Designing a minibinder against a cupin domain-containing protein

The target is a cupin domain-containing protein from Chloroflexota.

Target sequence: MQVRKISEVEKEPAAGPLFTSDDVARQPLAPDSNDFNVSVVSFGVGVRNKFHYHESDQLLIVTEGRGVVVTESGDRAEVEAGDVVFAPAGEKHWHGSLPDTSFAHITVTRKGGQTTQTEE

Starting binder sequence: SEEEAKKIGLEILDEIQKDFDDFLDDINEKYGSGDSPVSKIIAELVKKIRGNFSIIIWDLKVLVAHPDR

All structures and binding effects described here are computed predictions, and none comes from a laboratory measurement.

Q: Round 1 takes the starting design as its parent. What does p.Ile55Arg/p.Lys61Arg/p.His66Gly, in the binder's second helix and the following loop, do?

A: It is predicted to diminish binding, and no reliable pose emerges. In the parent, Ile55 rests against target Arg48, Phe51 and Glu119, Lys61 grazes Pro99, and His66 touches Val45 and hydrogen-bonds to the Pro99 backbone. Positive charge beside Arg48 may hurt, but no swap is isolated.

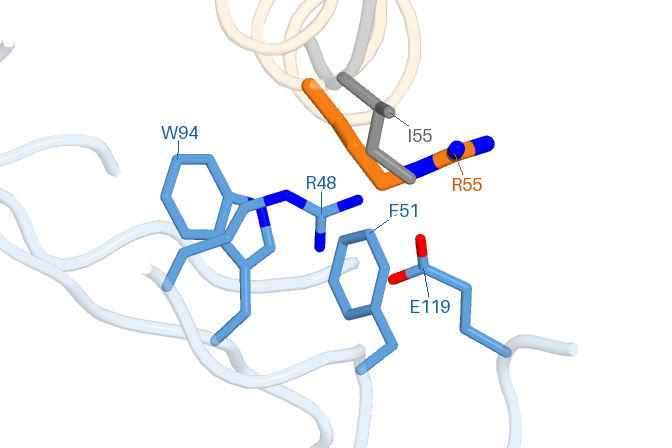
The p.Ile55Arg swap, old side chain gray and new orange, with target Arg48, Phe51, Trp94 and Glu119 in blue. In every panel, a dashed line is a polar contact in that particular model; the discussion ignores those that don't recur across predictions.

Q: How does round 2 fare, with p.Gln17Val/p.Asp21Phe/p.Lys47Met spread over both helices?

A: The variant is expected to be a weaker binder and cannot be placed confidently. Hydrophobic side chains replace Gln17, which touches target Arg76, Asp21, which forms a salt bridge with it, and Lys47, which meets target Glu72. This charged patch may prefer polar partners.

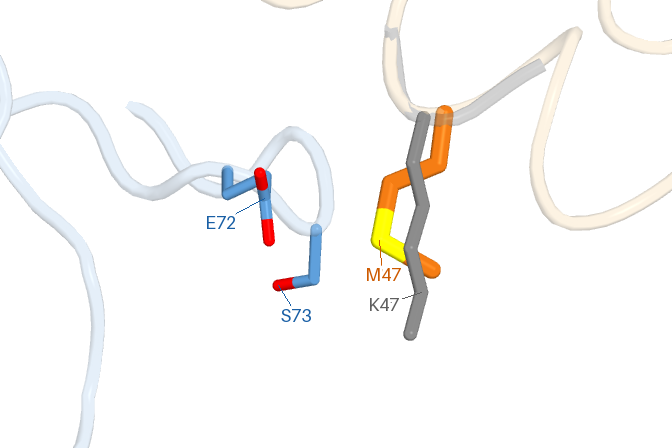
The p.Lys47Met swap beside target Glu72 and Ser73.

Q: What follows from p.Asp21Trp/p.Arg50His/p.Ile55His in round 3?

A: Binding is predicted to diminish, leaving the pose uncertain. Tryptophan cannot keep the salt bridge to target Arg76, while histidines replace Arg50, which lies against target Gly74, and the hydrophobic Ile55. Any of these could be responsible.

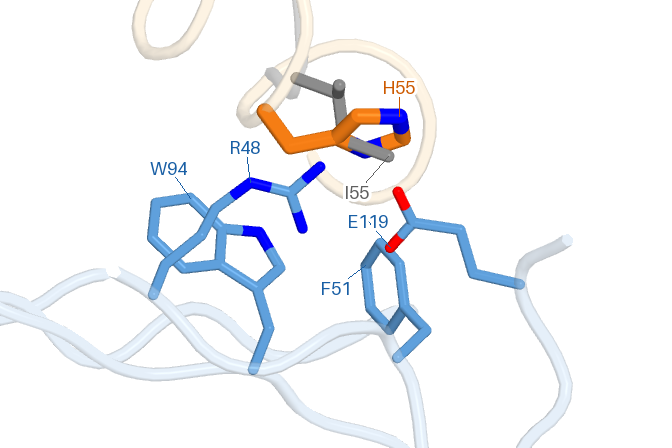
The p.Ile55His swap among target Arg48, Phe51, Trp94 and Glu119.

Q: Round 4 puts p.Ile55Gln/p.Trp58Met/p.Val62Met in the second helix. What happens?

A: A weaker binder is expected, with no dependable pose. The parent's Trp58 covers target Gly46, Val47, Arg48 and Trp94, while Val62 skims Gly46 and Pro99. Losing the ring along with Ile55 plausibly removes too much packing surface.

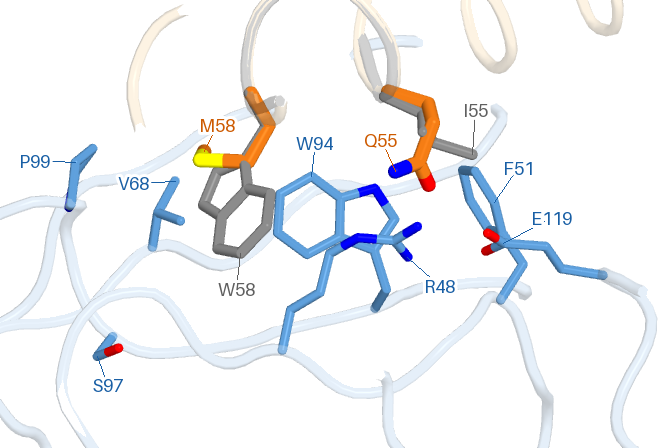
The p.Ile55Gln/p.Trp58Met swaps laid onto the parent's pose, near target Arg48, Phe51, Val68 and Trp94.

Q: Round 5 puts p.Gly51Ser/p.Trp58Tyr/p.Asp59Glu in the same helix. What happens?

A: These swaps are predicted to boost binding, and the variant becomes the parent. Where glycine only brushed target Phe51, Ser51 packs against it and hydrogen-bonds to the Glu72 backbone. Tyr58 keeps a ring against target Gly46, Arg48 and Trp94, reaches Val68, and adds hydrogen bonds to the backbones of Gly46, Val47 and Ser97.

Glu59 forms a salt bridge with target Arg48, whereas the shorter aspartate had no steady partner, and binder Val62 settles against target Gly46. The added polar contacts probably help, though no single swap can be credited.

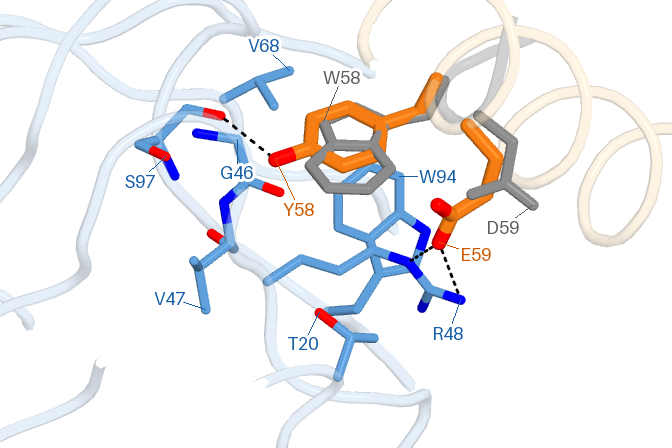
The p.Trp58Tyr/p.Asp59Glu swaps with target Gly46, Val47, Arg48, Trp94 and Ser97.

Q: How does p.Gln17Asp, in the first helix, compare in round 6?

A: Predicted binding is about the same, so the parent stays. Simple contact with target Arg76 becomes a salt bridge, perhaps adding little because binder Asp21 already pairs with that arginine.

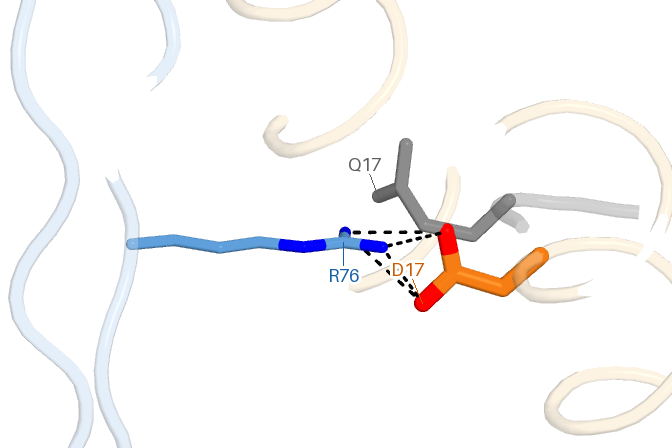
The p.Gln17Asp swap beside target Arg76.

Q: What does p.Ser54Arg, in the second helix, do in round 7?

A: It leaves predicted binding essentially unchanged and is not kept. Serine only grazes target Val70, Arg76 and Trp94, while arginine leans on Arg76 and hydrogen-bonds to the Gly74 backbone. Losses may offset this: binder Gln17 and Asp21 leave Arg76, Arg50 leaves Gly74, and Lys61 brings its like charge near Arg76.

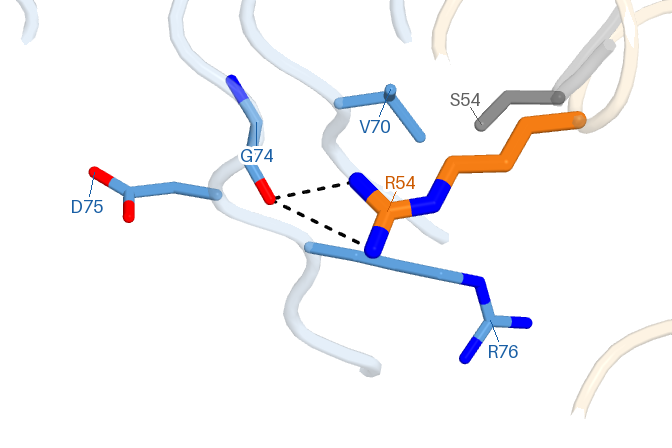
The p.Ser54Arg swap with target Val70, Gly74, Asp75 and Arg76.

Q: What is the effect of p.Ser51Tyr in round 8?

A: It is predicted to diminish binding, and the complex cannot be modelled confidently. Serine fits against target Phe51 and bonds to the Glu72 backbone, a spot that may lack room for a ring.

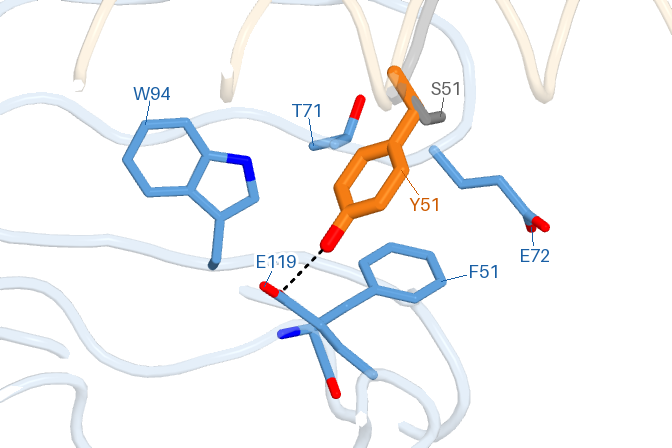
The p.Ser51Tyr swap near target Phe51, Thr71, Glu72 and Trp94.

Q: Round 9 tries p.Ala65Leu at the end of the second helix. How does it fare?

A: This design is expected to be a stronger binder and becomes the parent. Alanine touches target Pro99, and leucine extends to Asp100 as well, probably covering more of that loop. Elsewhere, binder Ser51 gains packing with target Glu72, while binder His66 loses touch with target Val45.

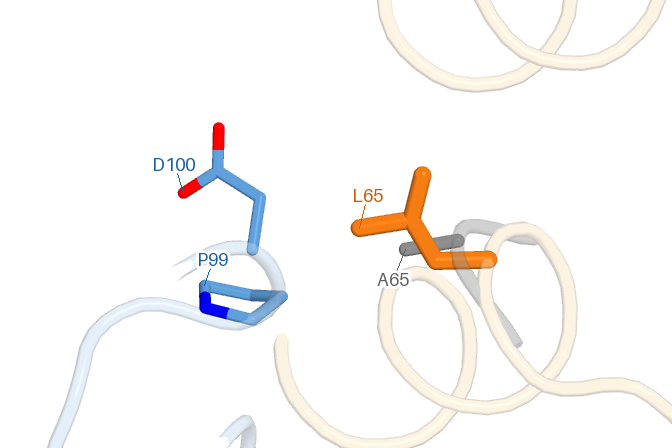
The p.Ala65Leu swap beside target Pro99 and Asp100.

Q: What comes of p.Glu59Trp in round 10?

A: The swap is predicted to diminish binding. The salt bridge to target Arg48 disappears and tryptophan finds no lasting contact, suggesting that charge matters more than bulk here.

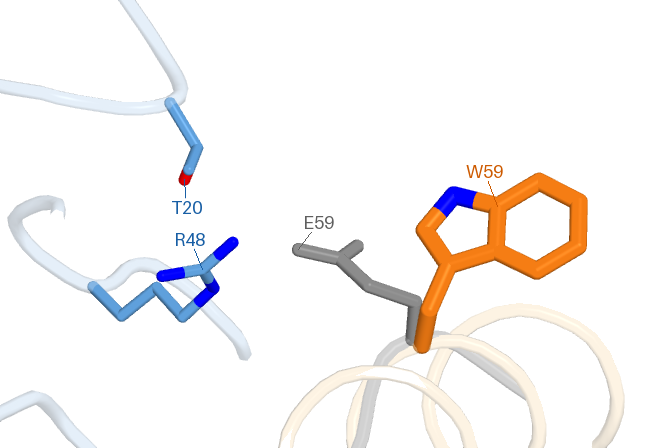
The p.Glu59Trp swap with target Thr20 and Arg48.

Q: Round 11 makes p.Arg69Lys at the binder's C-terminus. What results?

A: A much weaker binder is expected. Arginine hydrogen-bonds to the backbone of target Val45, while lysine merely brushes Val45 and Gly46. Since both are positive, arginine's reach and hydrogen-bonding geometry are the likely difference.

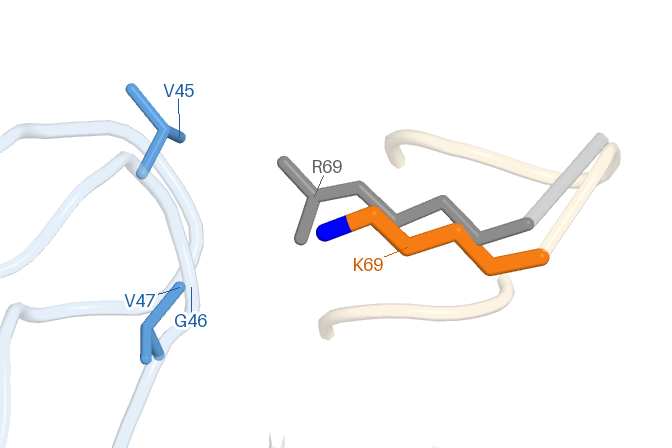
The p.Arg69Lys swap near target Val45, Gly46 and Val47.

Q: How does p.Ile55Leu, midway along the second helix, compare in round 12?

A: It is predicted to boost binding and is carried into the new parent. Both isomers lie against target Arg48, Phe51 and Trp94, so their own contacts do not explain the gain. Binder Ser51 acquires a hydrogen bond to the target's Thr71 backbone, hinting that the helix seats better.

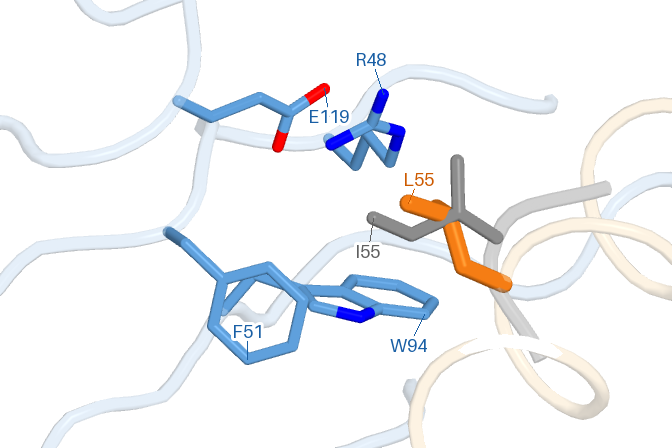
The p.Ile55Leu swap among target Arg48, Phe51, Trp94 and Glu119.

Q: What does p.Asp21Lys/p.Tyr58Thr/p.Glu59Gln do in round 13?

A: The combination is predicted to diminish binding sharply and yields no trustworthy pose. It reverses the charge facing target Arg76, neutralizes the partner of target Arg48, and removes the tyrosine's ring and far-reaching hydroxyl. Each could contribute.

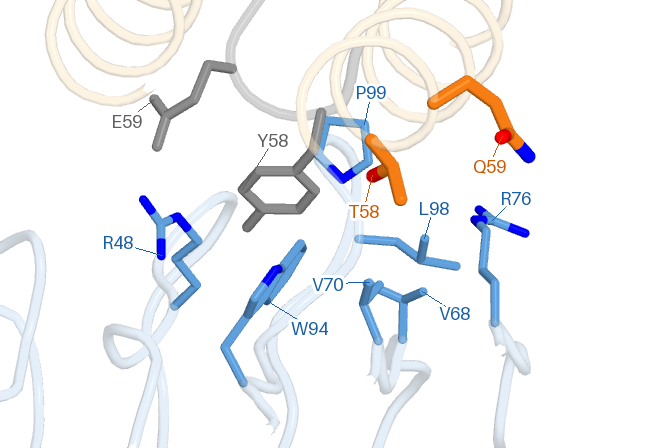
The p.Tyr58Thr/p.Glu59Gln swaps near target Arg48, Val68, Trp94 and Pro99.

Q: Round 14 combines p.Ser54Ile/p.Val62Met/p.His66Ile. What is the outcome?

A: The variant is expected to be a far weaker binder. Ile54 touches target Val70, Gly74 and Arg76 but lacks serine's hydrogen bond to Arg76. Met62 keeps valine's contacts with target Gly46 and Pro99. Ile66 loses histidine's bond to the Pro99 backbone and only skims target Val45. The lost hydrogen bonds may be the cause, even though binder Tyr58 regains one to the Gly46 backbone.

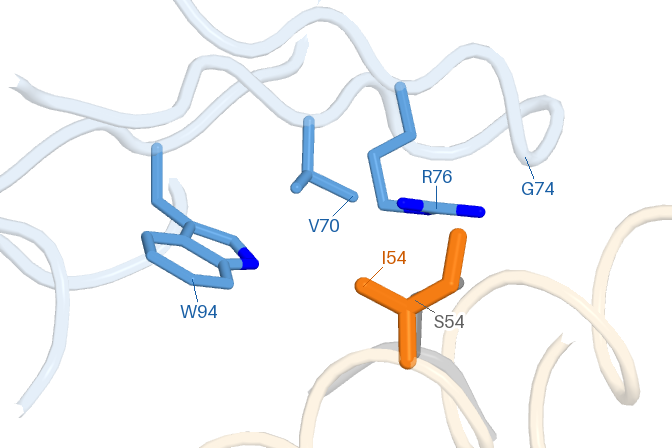
The p.Ser54Ile swap with target Val70, Gly74, Arg76 and Trp94.

Q: How does p.Ser54Arg fare on the current parent in round 15?

A: Here it is predicted to diminish binding. Arginine touches target Val70 and Arg76 and again bonds to the Gly74 backbone, while binder Gln17 and Asp21 lose hold of Arg76. Unlike in round 7, the outgoing serine hydrogen-bonds to Arg76, so there may be more to lose.

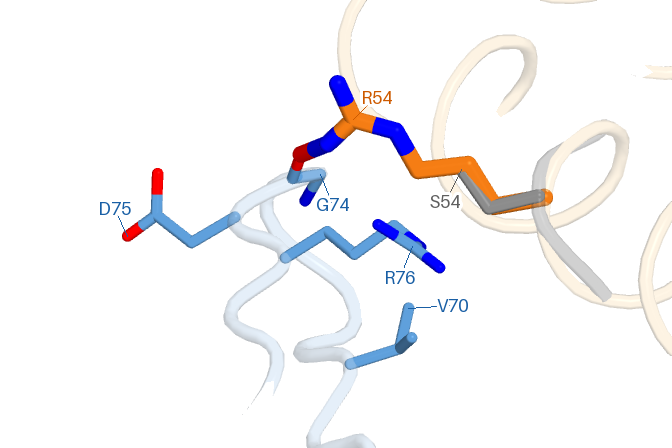
The p.Ser54Arg swap near target Val70, Gly74, Asp75 and Arg76.

Q: And p.Gln17Asp on this parent, in round 16?

A: Expected binding hardly moves, and the parent stays. Asp17 gains a salt bridge to target Arg76 as binder Asp21 loses its own, apparently an even trade.

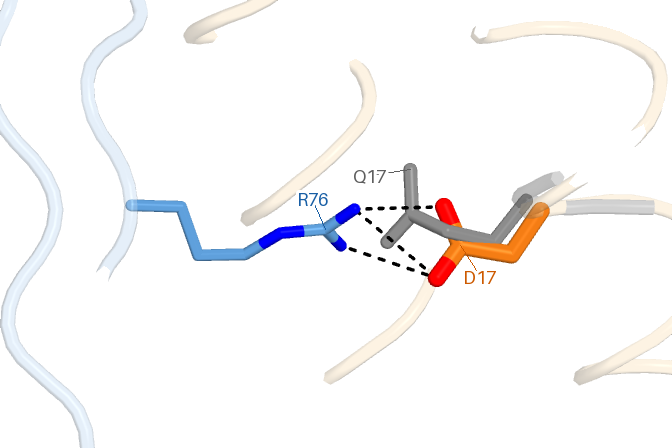
The p.Gln17Asp swap with target Arg76.

Q: What does p.Tyr58Met do in round 17?

A: It is predicted to diminish binding greatly, with no reliable placement on the target. Tyrosine nestles among target Gly46, Arg48, Val68, Trp94, Leu98 and Pro99 and bonds to the Val47 and Ser97 backbones. Methionine has neither ring nor hydroxyl, so hydrophobicity alone seems insufficient.

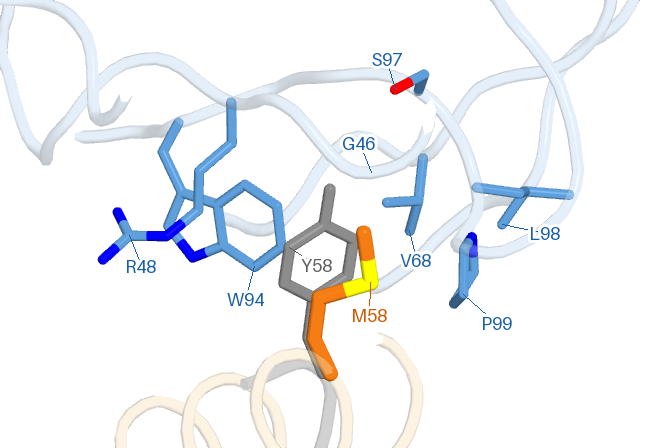
The p.Tyr58Met swap among target Gly46, Arg48, Val68, Trp94 and Ser97.

Q: What follows from p.Leu55Lys/p.Leu65Phe/p.Arg69Ile in round 18?

A: A far weaker binder is expected. Lys55 pairs with target Glu119 but leaves Phe51 and Trp94 and puts positive charge beside Arg48. Phe65 keeps leucine's contacts, while Ile69 loses the bond to target Val45. Binder Ser51 also loses its bond to target Thr71, and Tyr58 its packing with target Leu98 and Pro99. Round 11 suggests that removing Arg69 could explain much of the drop.

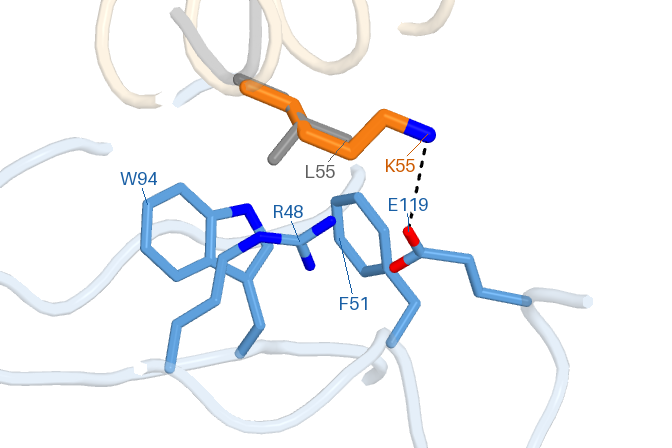
The p.Leu55Lys swap among target Arg48, Phe51, Trp94 and Glu119.

Q: How does p.Gln17Glu/p.Ser51Tyr/p.Lys61Val fare in round 19?

A: Binding is predicted to diminish steeply, and the pose is unresolved. The parent's Gln17 touches target Arg76, its Lys61 touches target Pro99, and its Ser51 engages target Thr71 and Glu72. Crowding by Tyr51 is a plausible cause given round 8, though the other swaps may contribute.

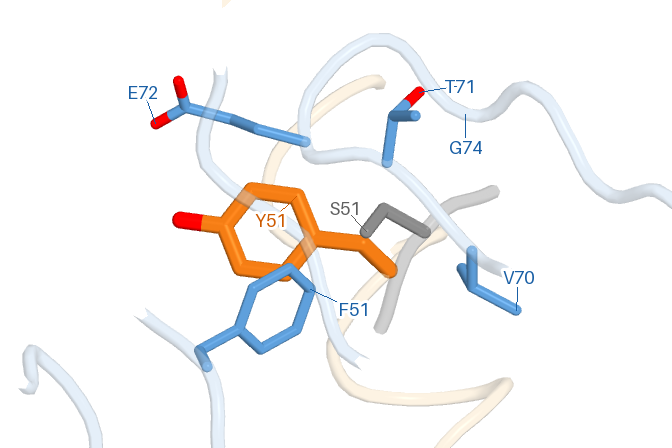
The p.Ser51Tyr swap near target Phe51, Val70, Thr71 and Glu72.

The best design is the parent from round 12, which carries p.Gly51Ser/p.Ile55Leu/p.Trp58Tyr/p.Asp59Glu/p.Ala65Leu. It is expected to be a much stronger binder than the start, and its interface is modelled with confidence.

Final binder sequence: SEEEAKKIGLEILDEIQKDFDDFLDDINEKYGSGDSPVSKIIAELVKKIRSNFSLIIYELKVLVLHPDR

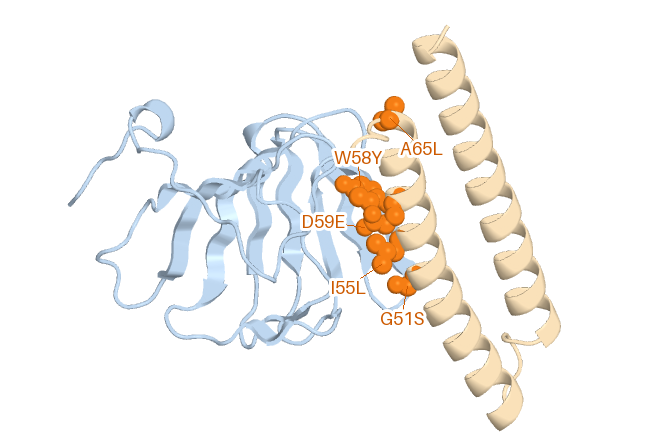
The final complex, target pale blue and binder pale orange, with side chains that differ from the start as orange spheres.

The predictions favor an interface carried mainly by the binder's second helix. At its center, tyrosine at 58 offers a ring to target Arg48 and Trp94 and hydrogen bonds to the nearby loop backbones, while leucine at 55 covers target Phe51 and Trp94. Small, polar serines suit 51 and 54, and leucine at 65 suits target Pro99 and Asp100. Around these, the predictions favor acids facing the target's arginines, Glu59 for Arg48 and Asp21 for Arg76, and a binder tail whose His66 and Arg69 bond to the target backbone.

They argue against bulky residues at 51 or 54, methionine at 58, tryptophan in place of the acid at 59, and even lysine in place of arginine at 69. Polar or positive residues at 55 also look unfavorable, though they appear only alongside other swaps. An extra acid at 17 brings no predicted gain.